User: The target is an ArsR family transcriptional regulator from Bacillales: MKIPYHPPIESVSFTKVLQALSEPNRVKIIRCLDESGENNCTTYTLRLMLPKSTVSHHIKVLREAGLIQAKIVGKEHFYSLRREEINEKFPGLLDTVIGIEEEDI

The starting design is a 79-residue minibinder: NPSGKASDYSEAQQIEHAEIAYREMRKMSVSRIEEIRDRMKAAGPENMFFVQAFEKVIELKKKGEFSRESVIQAYLSVQ

Folding the sequences together gives this model.
Amino acid sequence: MKIPYHPPIESVSFTKVLQALSEPNRVKIIRCLDESGENNCTTYTLRLMLPKSTVSHHIKVLREAGLIQAKIVGKEHFYSLRREEINEKFPGLLDTVIGIEEEDI
Amino acid sequence: NPSGKASDYSEAQQIEHAEIAYREMRKMSVSRIEEIRDRMKAAGPENMFFVQAFEKVIELKKKGEFSRESVIQAYLSVQ
Repeated sequence: MKIPYHPPIESVSFTKVLQALSEPNRVKIIRCLDESGENNCTTYTLRLMLPKSTVSHHIKVLREAGLIQAKIVGKEHFYSLRREEINEKFPGLLDTVIGIEEEDI
Repeated sequence: NPSGKASDYSEAQQIEHAEIAYREMRKMSVSRIEEIRDRMKAAGPENMFFVQAFEKVIELKKKGEFSRESVIQAYLSVQ
């Protein structure tokens, strides 16, 4: 198992998090991870109807902002929310993102 | 660098992909699916599995044969 880089929680910036969430597809990825837990890139290609490289870019932005973490098991990349750490540092943030009406995204 | 081929995915993954595609595409026009297929093709060869699967589903919708089972069979037939 390999764990790609994500920033330590103490270095996670609120404004960089907001910047990462300013794109509709990245909000949709966060909401999908909340609903399904752990998931891979190919699922988002189909759920968002986007090319794989576009999905990979969005995943990278979310991971570098500190919102998600990745695990590599064999050839598969799995993503999950850093829920406990983000909830502690920014109370209510993830709940707001998850609770937004789809038409307001 | 993924190859963009069906060999990138197990049979179980292909069925999972087909079920997601069915749910998303049942609400879409043929022309909308064709636009997405073209965008994926233009984005590079790593998307060729999806391009080939979408071609098969487009034909199913044109023929009025679009169903969960036919989409699964279409995905499993991609080389």

How does it sit on the target?

Reply: Its first three helices gather around target L46, M49 and P51. Binder H17, I20, F50 and F54 cover target L46, while binder E24, M25, M28, I36, M40 and F54 surround target M49. Binder N47 rests on target P51 and hydrogen-bonds to the backbone of target K52. All structures and changes in binding here are computed, not measured.

User: What comes of R23→N/Y75→F in the binder?

Reply: The pair is predicted to be beneficial and becomes the reference, the design that further swaps build on. Position 23, in helix 1, has no lasting target contact before or after, and either ring at 75, in helix 4, only grazes target L46. The contacts don't explain the gain, and neither swap can take the credit alone.

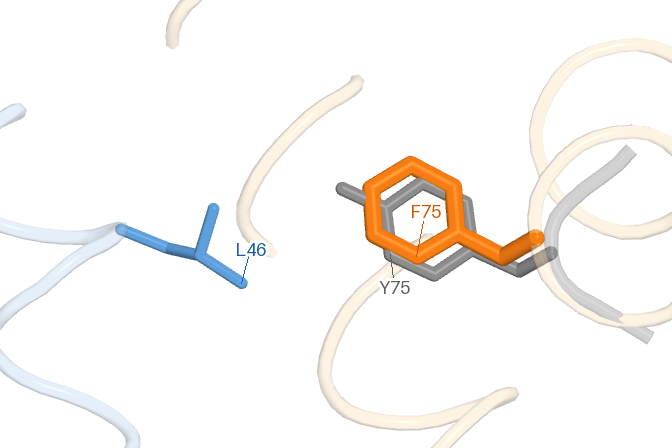
Y75→F beside target L46, with the old side chain gray, the new one orange and the target's residues blue. Dashes in these pictures mark polar contacts in a single prediction; the text counts only contacts that most of the models share.

User: What about H17→D, in helix 1?

Reply: Predicted binding is essentially unchanged, so the reference keeps H17. Aspartate lies against target L46 as histidine does, which may be why it is tolerated. Target K52 loses its hydrogen bond with binder Y9 and gains one with the backbone of binder E46.

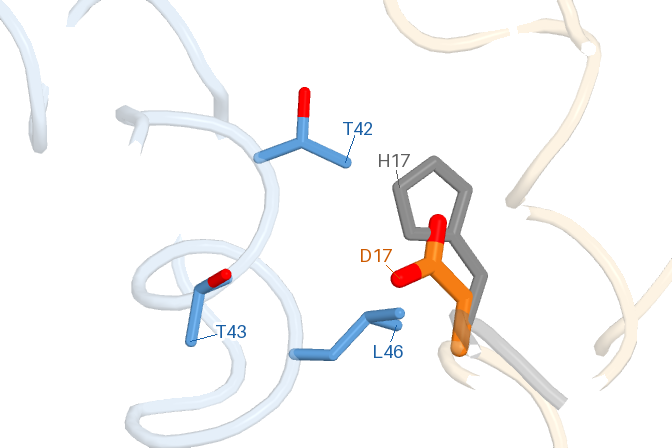
H17→D with target T42, T43 and L46.

User: And M40→L/N47→G?

Reply: This round is predicted to be very harmful, and the reference stands. In the reference, binder M40 in helix 2 touches target M49 and L50, while binder N47 in helix 3 meets target P51 and the K52 backbone. The variant cannot be placed reliably. Glycine removes a hydrogen-bonding amide and leucine puts a branch in a flexible chain, so either could be responsible.

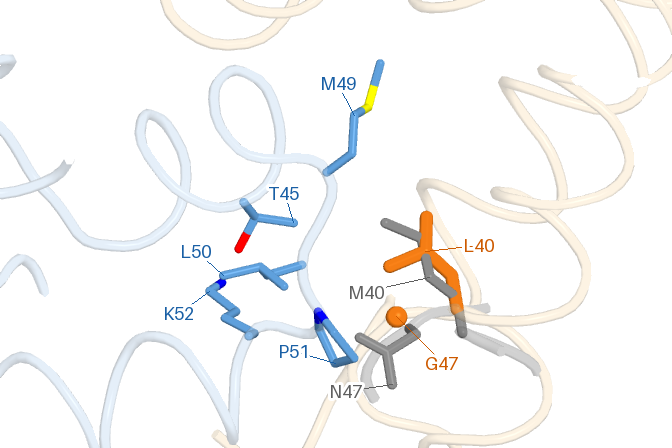
M40→L/N47→G with target T45, M49, L50, P51 and K52.

User: How does F50→H, in helix 3, fare?

Reply: The modelled interaction gets stronger, and H50 joins the reference. Histidine lies on target T45 and L46 just as phenylalanine does. The new contacts arise in helix 1, where binder E16 and H17 reach target T43 and binder A21 meets target L46. A smaller, more polar ring may suit the neighbouring threonine and let that helix settle closer.

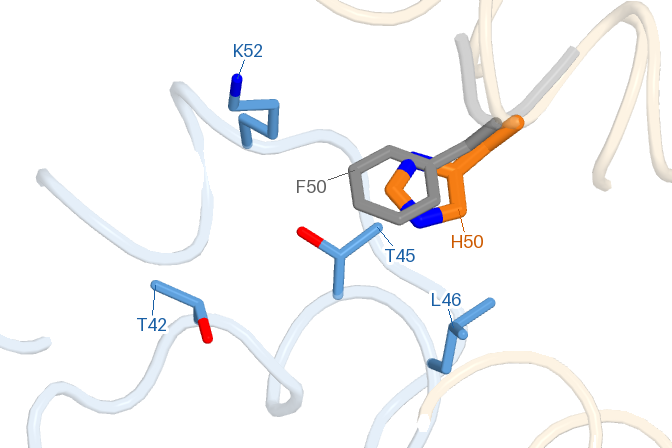
F50→H with target T42, T45, L46 and K52.

User: What does H17→G do?

Reply: Predicted binding is sharply reduced, so H17 stays. Histidine covers target T43 and L46, whereas glycine scarcely reaches L46. Binder E16, A21 and M28 also lose their contacts, though binder Y9 gains one with target T42. Removing the side chain probably leaves a gap, and glycine may also loosen helix 1.

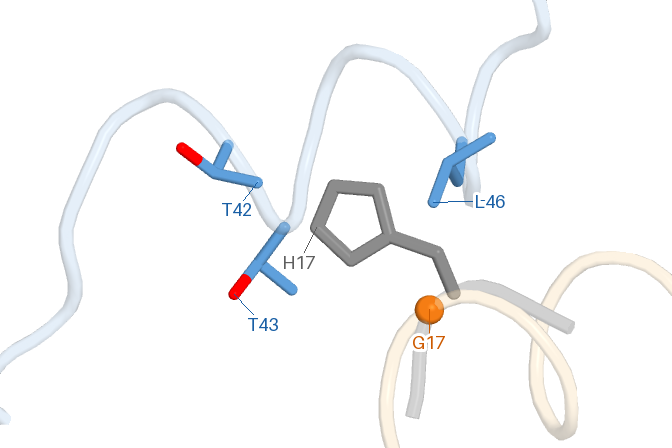
H17→G with target T42, T43 and L46.

User: What happens with P2→N/P45→E?

Reply: The pair underperforms in silico and is dropped. Binder position 2, in a loop, remains at the fringe of the interface. In helix 3, binder P45 has no stable contact, but glutamate there touches target P51 and K52 and hydrogen-bonds to target S53 and the K52 and S53 backbone. Meanwhile binder E16 and H17 leave target T43, and binder Y9 moves its hydrogen bond from target K52 to T42. The new bonds may not repay what helix 1 loses.

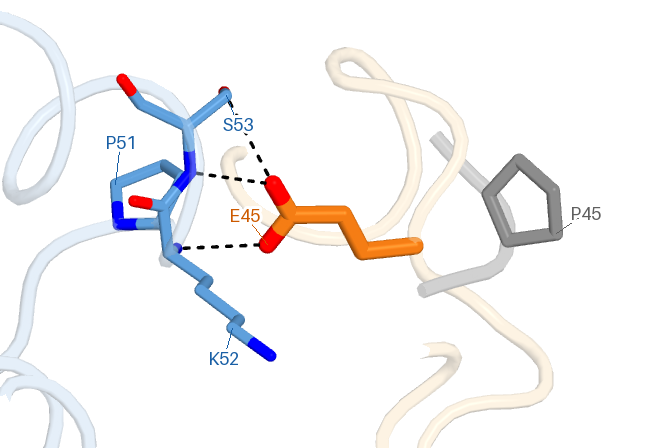
P45→E with target P51, K52 and S53.

User: And A21→I/F54→V?

Reply: These swaps are predicted to be strongly deleterious, and neither is kept. In the reference, binder A21 in helix 1 touches target L46, and binder F54 in helix 3 spans target L46 and M49. No dependable arrangement emerges for the variant. Isoleucine may crowd a tight spot, or valine may leave a hollow where the ring sits.

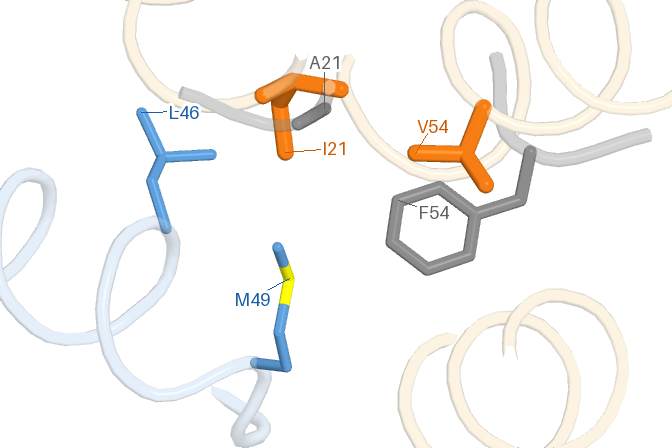
A21→I/F54→V with target L46 and M49.

User: What about A21→Y/M40→Y?

Reply: The modelled interaction gets much weaker, so the reference holds. Binder Y21 touches target M49 as well as L46, and binder Y40 keeps methionine's contacts with target M49, L50 and P51 while hydrogen-bonding to the L50 backbone. But the binder shifts, losing its packing on target T43 and the bond from its Y9 to target K52. The added bulk seems to fit only by displacing the rest of the interface.

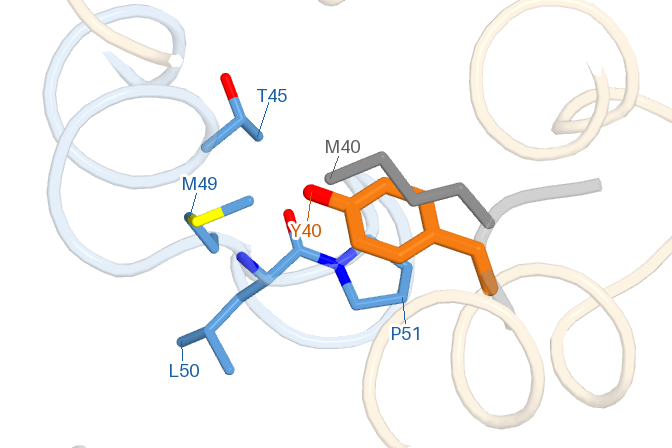
M40→Y with target T45, M49, L50 and P51.

User: How does H17→F compare?

Reply: It outperforms the reference in silico and is carried forward. Phenylalanine retains histidine's contacts with target T43 and L46 and extends to target T42, although binder A21 slips off target L46. The larger, nonpolar ring plausibly gives better cover to the leucine and the threonine methyl groups.

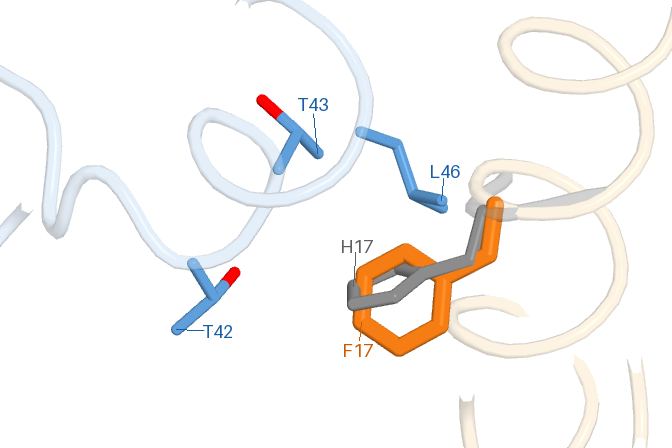
H17→F with target T42, T43 and L46.

User: What comes of I20→W/M40→V?

Reply: Predicted binding is greatly reduced, and both swaps are set aside. Binder I20, in helix 1, lies against target T43, L46 and R47, and binder M40 reaches target T45, M49, L50 and P51. The variant has no trustworthy placement to compare. Tryptophan may be too bulky or valine too short, but this round cannot separate them.

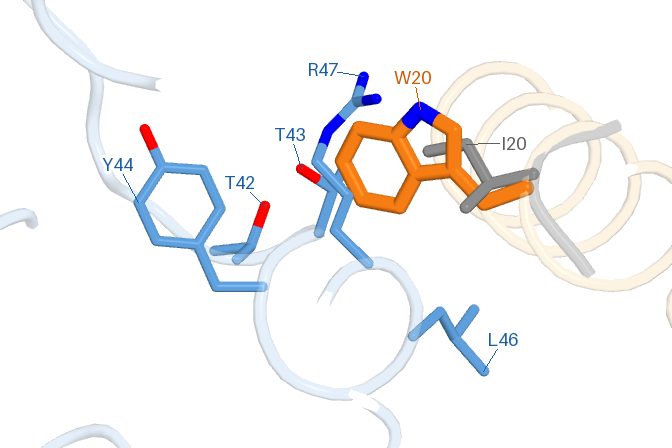
I20→W, laid onto the earlier design's pose, with target T42, T43, Y44, L46 and R47.

User: And F17→V?

Reply: Valine is predicted to be very harmful, so F17 remains. It still touches target T43 and L46 but no longer reaches T42. Since aspartate matches histidine in an earlier round, hydrophobicity alone cannot explain this position. Shape probably matters too, as valine is short and branches next to the backbone, which suits helices poorly.

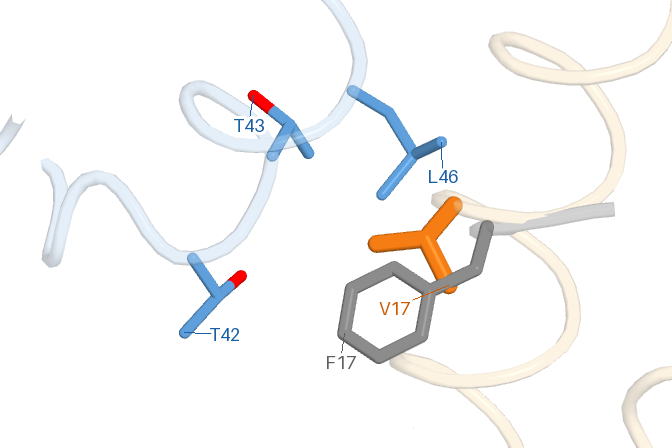
F17→V with target T42, T43 and L46.

User: What does Y9→F do, in the loop before helix 1?

Reply: It is predicted to be neutral, and the reference keeps Y9. Without the hydroxyl, the hydrogen bond to target K52 disappears and the ring has no persistent contact. That bond appears to be worth little, perhaps because water readily replaces it.

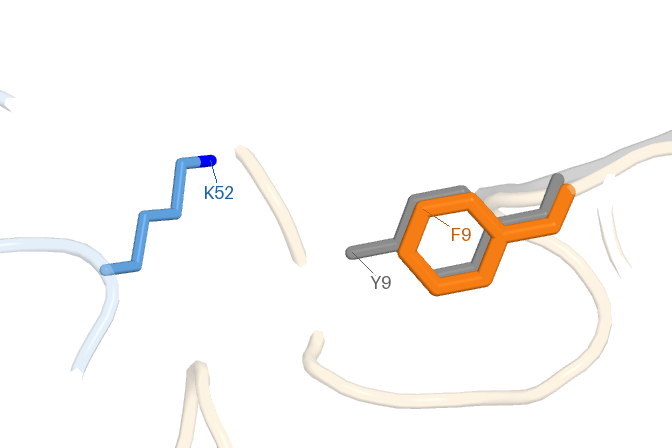
Y9→F with target K52.

User: What about N47→W?

Reply: The variant underperforms badly in silico and is discarded. Asparagine sits on target P51 and hydrogen-bonds to the target K52 backbone, whereas with tryptophan the binder's placement is uncertain. This swap comes alone, so it points directly to binder position 47, where a large ring probably cannot reproduce the small amide's fit and bond.

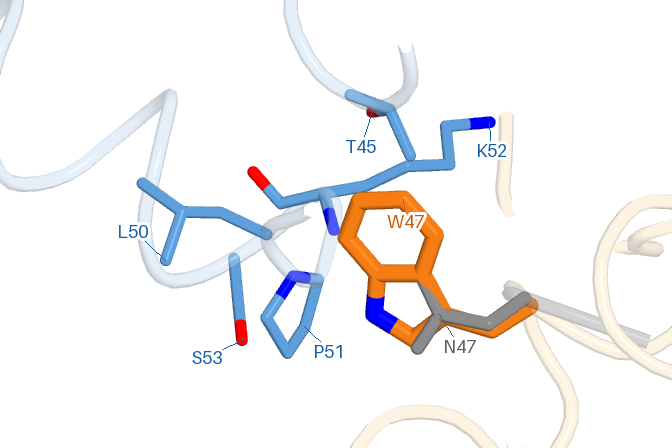
N47→W, laid onto the earlier design's pose, with target T45, L50, P51, K52 and S53.

User: How does F75→D fare?

Reply: The modelled interaction gets weaker, so F75 is retained. In the current reference its ring rests against target L46, and aspartate gives up that contact. A short, charged side chain is likely a poor substitute in the leucine's nonpolar surroundings.

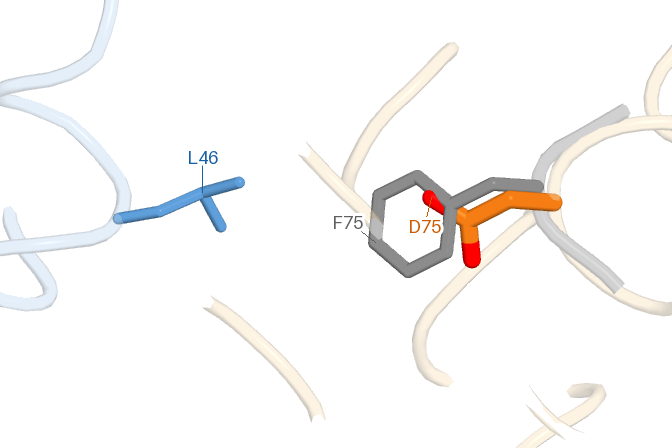
F75→D with target L46.

User: And going back with H50→F?

Reply: The reversal is predicted to be deleterious, and H50 stays. Both rings touch target T45 and L46, and phenylalanine even adds target K52, so lost contacts are not the explanation. The result does agree with the earlier round, with histidine favored here whether the binder carries H17 or F17.

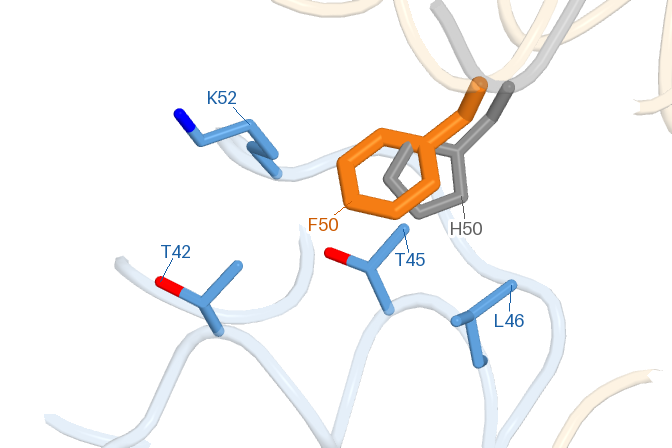
H50→F with target T42, T45, L46 and K52.

User: What happens with E24→R, in helix 1?

Reply: The swap is predicted to be harmless but no help, so the reference keeps E24. Both side chains lie along target M49, and arginine adds a hydrogen bond to the backbone of target R47. Tolerance of either charge suggests that the carbon stem matters more than the tip.

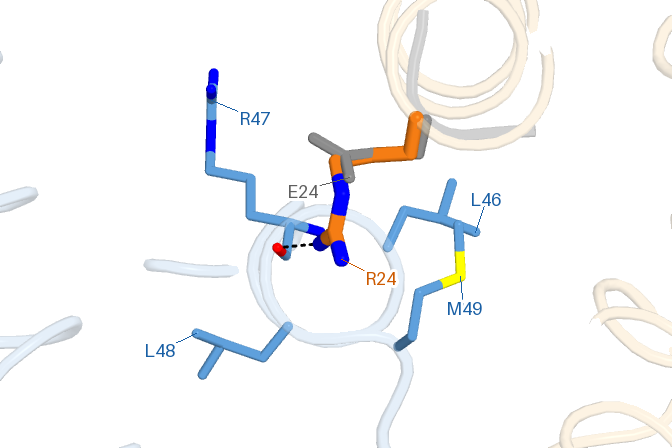
E24→R with target L46, R47, L48 and M49.

User: Which design is best overall?

Reply: It is the starting design with H17→F/R23→N/F50→H/Y75→F: NPSGKASDYSEAQQIEFAEIAYNEMRKMSVSRIEEIRDRMKAAGPENMFHVQAFEKVIELKKKGEFSRESVIQAFLSVQ

Its predicted binding is greatly improved over the start, and its interface is modelled with confidence.

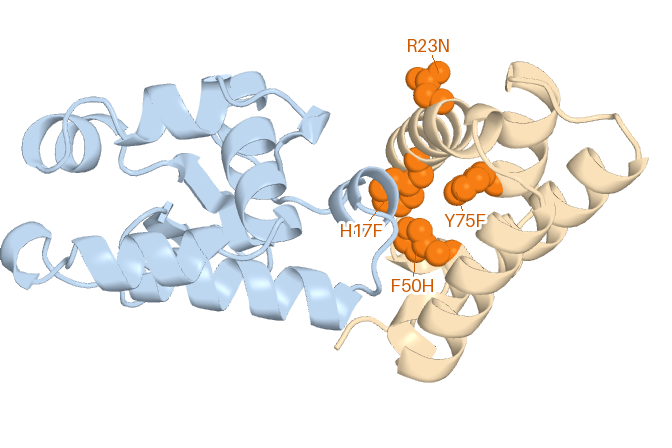
The whole final complex, with the target pale blue, the binder pale orange and the side chains that differ from the start as orange spheres.

User: What does this target want from a binder?

Reply: The predictions favor a close-fitting, largely nonpolar cradle for target L46 and M49. Single swaps give the clearest evidence, supporting binder F17 as an aromatic cover for target T42, T43 and L46, and binder H50 as a smaller polar ring beside target T45. They also support binder N47 as a compact partner for the target K52 backbone, and nonpolar binder F75 over aspartate next to target L46.

Binder I20, M40 and F54 supply central hydrophobic packing, with small A21 alongside. These look worth keeping, though they are only changed in pairs. Binder M25, M28 and I36 also line target M49 but go untested, while positions 9 and 24 tolerate the swaps tried.

The predictions disfavor glycine or valine at binder position 17, tryptophan at 47, and paired changes that substantially resize the central side chains. They also give little reason to chase extra hydrogen bonds, especially where helix 1 loses its hold on target T43 in exchange.